# Fitting a nanobody to a bacterial response regulator

The target is a two-component response regulator from the Rhizobium/Agrobacterium group, or possibly one domain of it. Its site combines a loop with neighbouring helices, mixing hydrophobic and acidic side chains.

Target sequence: MNVLVLEDDVLLAMDVEDYLIEQGHQVVGPFARIPQALAAIREGRIDGAILDLNLNGELSFPVIEALQERGIPLIVCSGYAELPELKATLAGLPLIAKPWNPQKMSMLMDEHFPALPERRAASN

Starting nanobody: DVQLVESGGGLVQPGGSLRLSCAASGFTSSIAALGWFRQAPGKEREFIGAILLNLGLWWYAYSEKGRFTISRDNSKNTLYLQMNSLRPEDTAVYYCAAFEELVFIASDAKYWGQGTLVTVSS

Every structure and binding effect here is computed, not measured. Numbering is sequential along each chain, not by an antibody scheme. Each mutant is made from the running best, initially the starting nanobody, and compared with it; its replacements are carried forward only if it ranks higher.

## 1. N54D/L57T

In the binder's CDR2, N54 rests against target E85, and L57 against target N54, G57 and L59. What does N54D/L57T do?

It is predicted to impair binding, and no reliable pose emerges. Aspartate may repel E85, while threonine offers less hydrophobic surface.

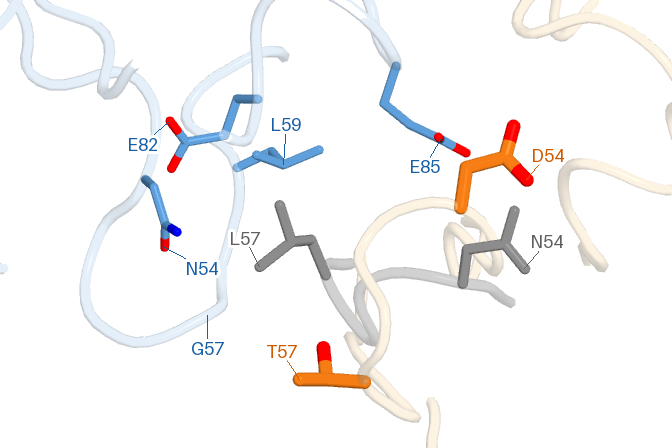
N54D/L57T overlaid on the running best's pose, with old side chains gray, new ones orange, and target N54, G57, L59 and E85 blue. Here and below, any dashes link polar atoms that lie close in one sampled model; the discussion ignores those that don't recur across predictions.

## 2. N54S/L57V

How does N54S/L57V fare, placing smaller, uncharged residues against target E85 and the target loop?

Predicted binding is reduced, with the pose uncertain. No charge is added, so lost reach is a plausible cause.

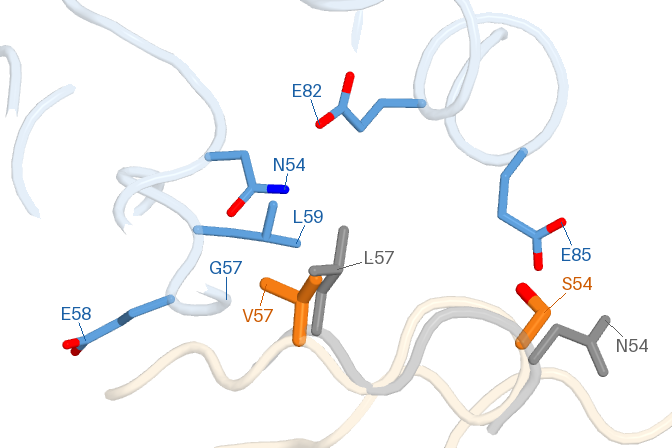
N54S/L57V overlaid near target N54, G57, L59 and E85.

## 3. L57F/W59M

Binder W59 lies against target L59 and F61, and binder L57 shares the L59 contact. What if L57F/W59M moves the aromatic bulk?

The predicted effect is negative. New contacts are unresolved, but phenylalanine may crowd the loop, or methionine may cover too little.

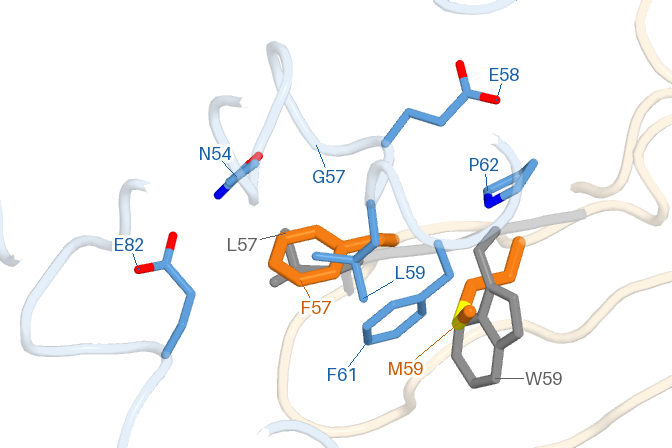
L57F/W59M overlaid near target G57, L59 and F61.

## 4. L52D/N54R

Binder L52 meets target L86, and binder N54 meets target E85. What happens when L52D/N54R charges both positions?

This mutant is a poorer predicted binder, without a dependable pose. Arginine could suit E85, making aspartate beside hydrophobic L86 the likelier problem.

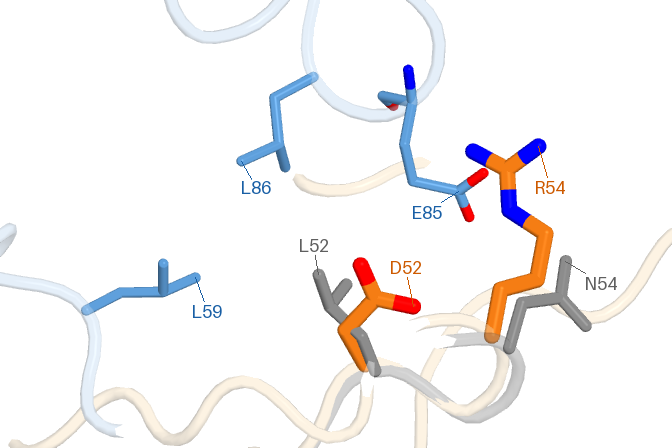
L52D/N54R overlaid near target L59, E85 and L86.

## 5. L57D/W59I

Binder L57 and W59 both touch target L59. What follows from L57D/W59I?

The pair is predicted to destabilize the complex, leaving its geometry unclear. Burying a carboxylate and removing a broad ring could both be costly.

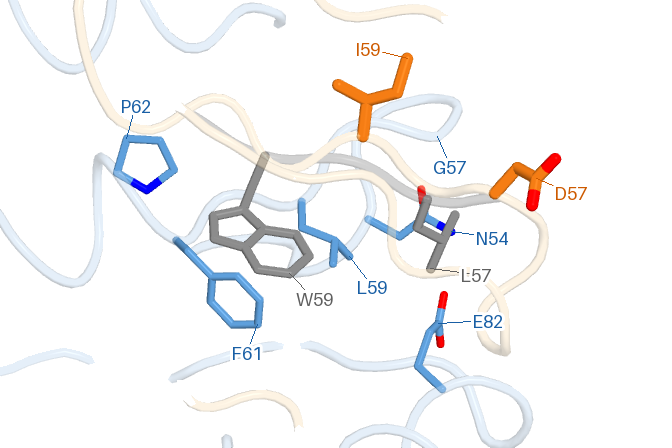
L57D/W59I overlaid near target G57, L59 and F61.

## 6. L52I/W58F

Binder W58 lies against target G57 and E58, and its backbone hydrogen-bonds to those of target G57 and L59. What about the conservative L52I/W58F, which also reshapes the side chain facing target L86?

Predicted binding drops, and the nanobody cannot be placed confidently. Shape may matter as well as hydrophobicity.

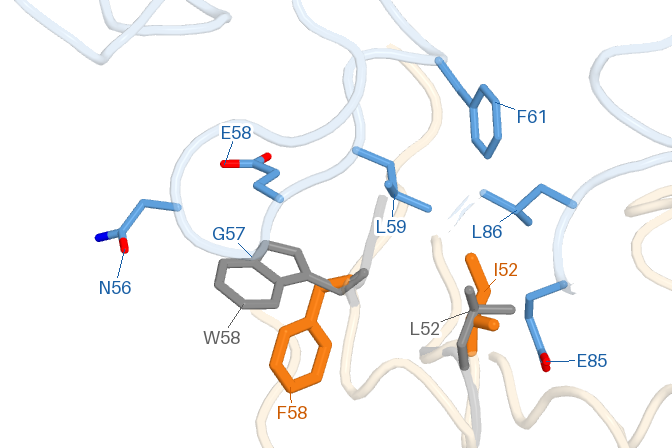
L52I/W58F overlaid near target G57, E58, L59 and L86.

## 7. W58I/L102N

In the binder's CDR3, the L102 backbone hydrogen-bonds to target T89. How does W58I/L102N, altering both hydrogen-bonding positions, compare?

It is predicted to impair binding and gives no trustworthy pose. Both backbones could still bond in principle, so side-chain packing or loop shape may be responsible.

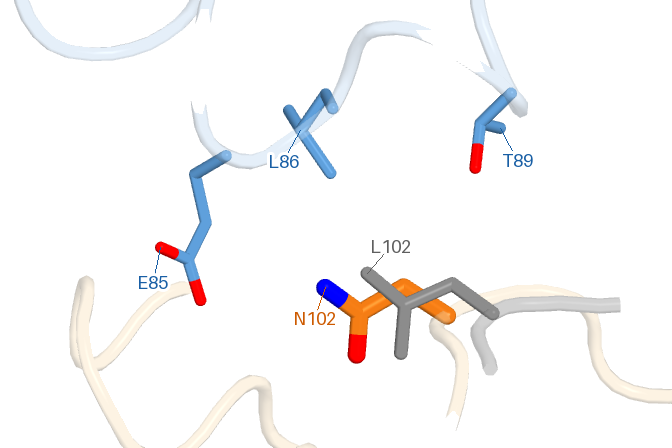
L102N overlaid near target E85, L86 and T89.

## 8. L57I/W58M

Binder L57 and W58 both touch target G57. What comes of L57I/W58M, which keeps them hydrophobic?

The result is a poorer predicted binder with uncertain contacts. Isoleucine branches closer to the backbone than leucine, perhaps spoiling the fit, though methionine could also contribute.

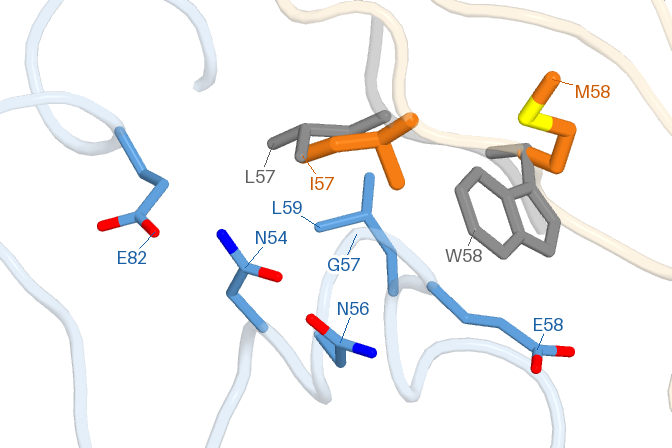
L57I/W58M overlaid near target N54, G57, E58 and L59.

## 9. W58V/L102S

What if W58V/L102S shrinks the side chains beside target G57 and T89?

Predicted binding is reduced, and no clear pose results. Smaller residues may give the hydrogen-bonded segments less support.

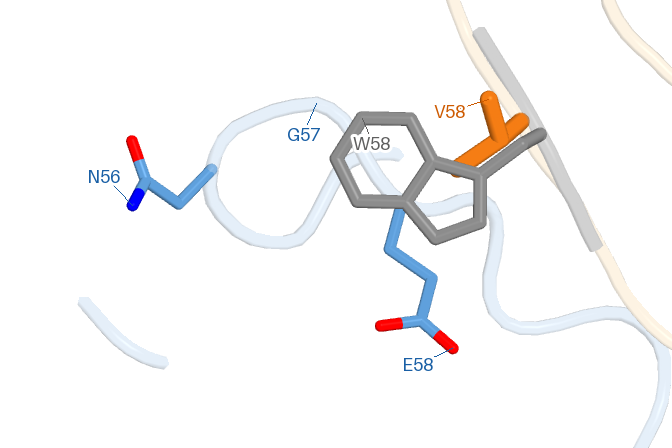
W58V beside target N56, G57 and E58.

## 10. N54S/W58T

N54S/W58T puts small hydroxyl-bearing residues at the contacts with target E85 and E58. Which way does the prediction move?

The predicted effect is negative. With the pose unsettled, lost packing is only a tentative explanation.

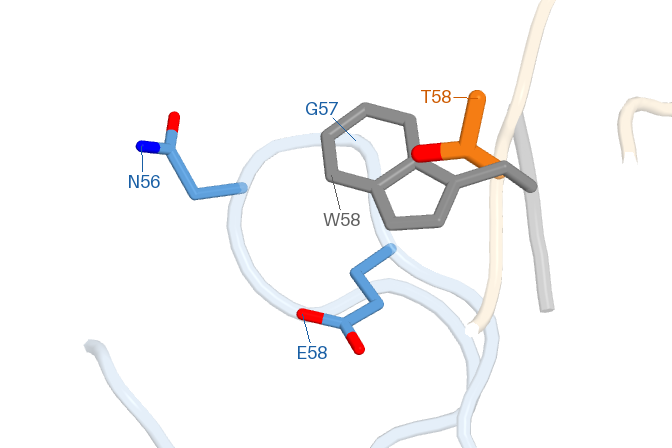
W58T beside target N56, G57 and E58.

## 11. W58R/F104S

Binder F104 sits against target F61 and T89, while binder W58 lines the target loop. What happens when W58R/F104S removes both aromatics?

Predicted binding is greatly improved, and this becomes the running best. R58 keeps the backbone bonds but loses tryptophan's packing, and S104 only grazes T89. Binder L102 gains a hydrogen bond to the T89 backbone, and binder I105 now meets target F61 and I64. Removing phenylalanine may let CDR3 settle closer, although neither replacement is tested alone.

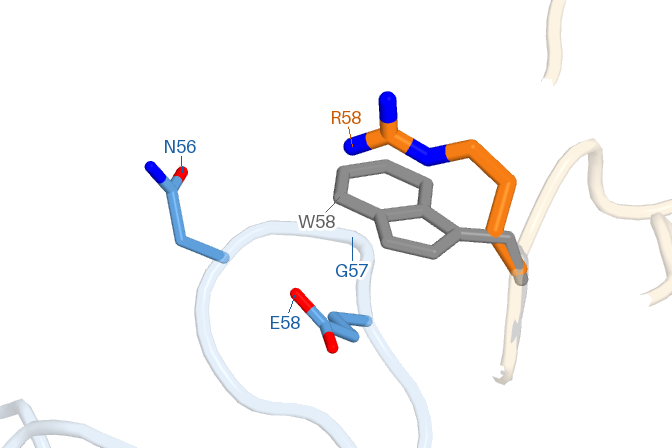
W58R beside target N56, G57 and E58.

## 12. N54K/V103L

Binder N54 now only brushes target E85, and binder V103 skims target A88 and T89. What does lengthening both through N54K/V103L do?

It is predicted to improve binding, so both replacements are kept. K54 packs against E85, L103 remains marginal, and binder L55 gains contact with target E82. Lysine plausibly suits this acidic patch, but its contribution is not isolated.

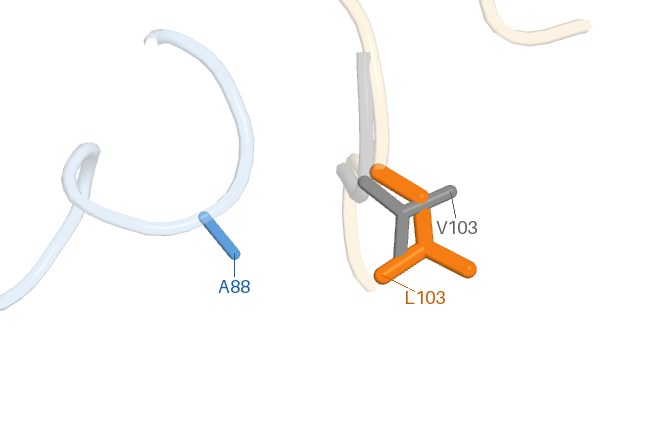
V103L beside target A88.

## 13. W59K/L102E

Binder W59 covers target L59 and F61, while binder L102 now both bonds to and leans on target T89. How does W59K/L102E fare?

Predicted binding falls sharply, and no credible pose remains. Charged groups probably pay heavily for shedding water at these contacts.

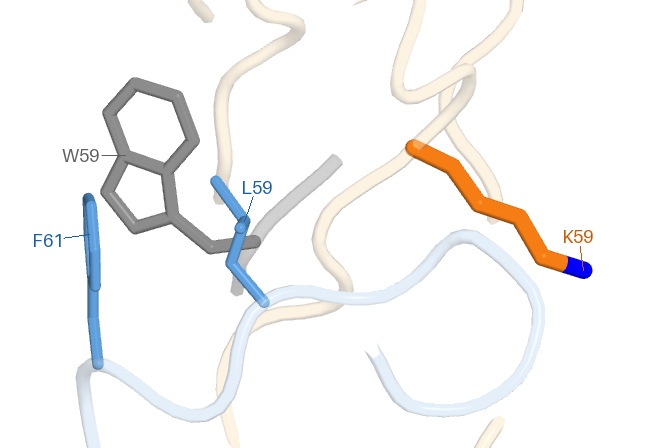
W59K overlaid near target L59 and F61.

## 14. R58K/L102T

Binder R58 bonds to target G57 and L59, and binder L102 to target T89, all through the binder's backbone. What does R58K/L102T change?

It is predicted to destabilize the complex severely, and its contacts are uncertain. Since lysine preserves the charge, losing leucine's packing seems the likelier cause.

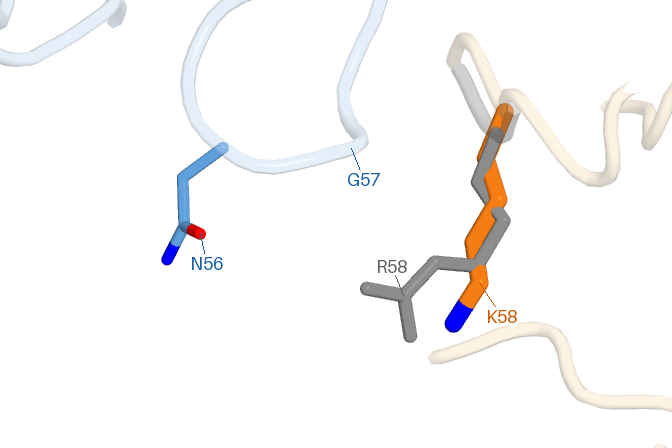
R58K beside target N56 and G57.

## 15. L52V/I105M

Binder L52 spans target L59 and L86, and binder I105 rests on target F61, I64 and E65. Where does L52V/I105M rank?

It is a far poorer predicted binder. V52 scarcely reaches target L59, E85 and L86, while M105 keeps isoleucine's partners and binder L55 gains contact with L86. This suggests that shortening position 52 leaves a gap for which L55 cannot compensate.

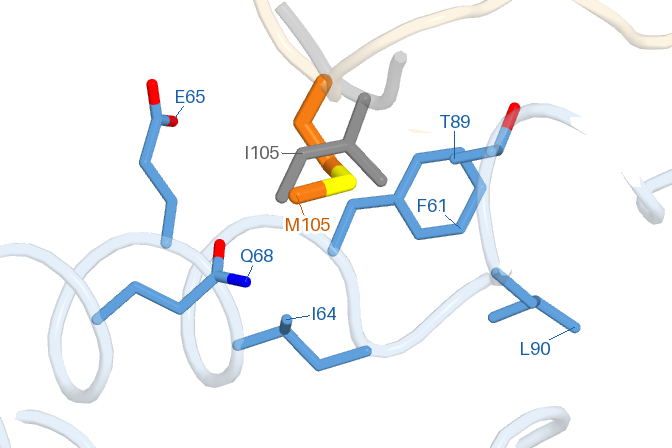
I105M beside target F61, I64 and E65.

## 16. W59M/I105F

Binder W59 and I105 both contact target F61. What if W59M/I105F removes one aromatic and adds another?

Predicted binding is much reduced, with no reliable placement. Methionine may not replace tryptophan's flat surface, and phenylalanine may crowd the helix.

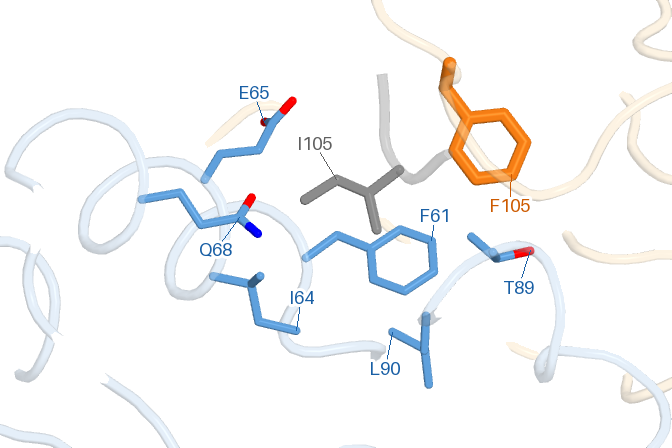
I105F overlaid near target F61, I64 and E65.

## 17. R58W/I105V

Binder R58 holds the target loop through backbone bonds, and binder I105 faces target F61, I64 and E65. What is the effect of R58W/I105V?

The predicted effect is positive, making this the running best. W58 keeps the bonds and restores packing against target G57 and E58. V105 retains isoleucine's partners, though binder L55 loses its packing with target E82. The restored packing may explain the gain, but valine could contribute too.

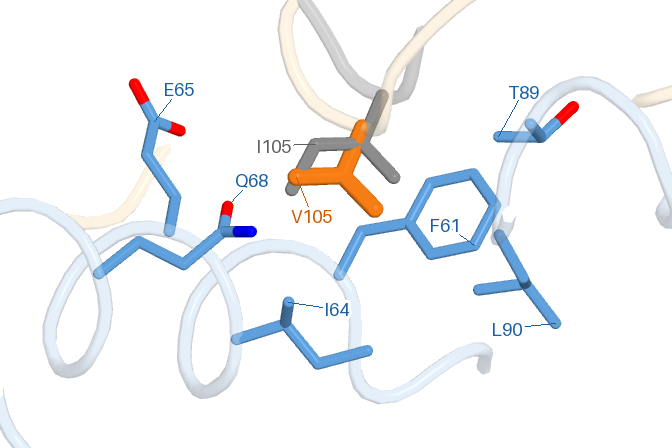
I105V beside target F61, I64 and E65.

## What this target wants from a binder

The overall best carries N54K/V103L/F104S/I105V and is a far better predicted binder than the start, with a confidently modelled interface.

Final sequence: DVQLVESGGGLVQPGGSLRLSCAASGFTSSIAALGWFRQAPGKEREFIGAILLKLGLWWYAYSEKGRFTISRDNSKNTLYLQMNSLRPEDTAVYYCAAFEELLSVASDAKYWGQGTLVTVSS

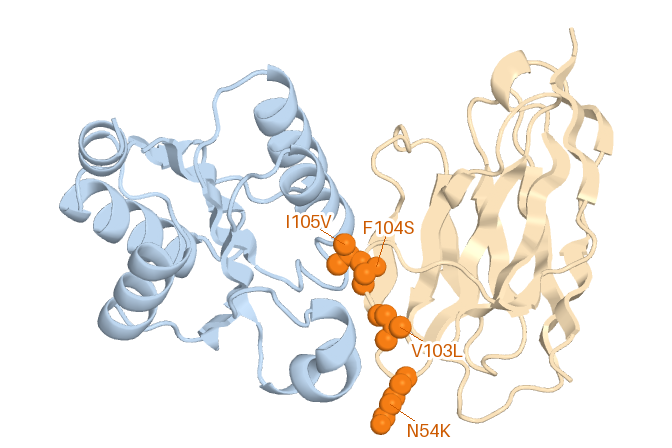
The final complex, with the target pale blue, the binder pale orange, and side chains differing from the start as orange spheres.

In CDR2, the predictions favor a hydrophobic cluster around target L59: binder L52 reaching to target L86, binder L57 along the target loop, and binder W59 against target F61. Binder position 58 supplies backbone bonds to target G57 and L59; arginine can preserve them, but tryptophan adds packing. Binder K54 and L55 meet target E85, and framework Y62 touches target L38.

In CDR3, they favor L102 bonded to and packed against target T89, a small residue at 104, and a compact branched side chain at 105 against target F61, I64 and E65. Binder position 103 makes little contact.

The predictions argue against charging, shortening or reshaping binder L52, L57, W59 and L102, since even mutants with conservative replacements in this group lose ground. Because replacements always come in pairs, each single-position preference remains an inference.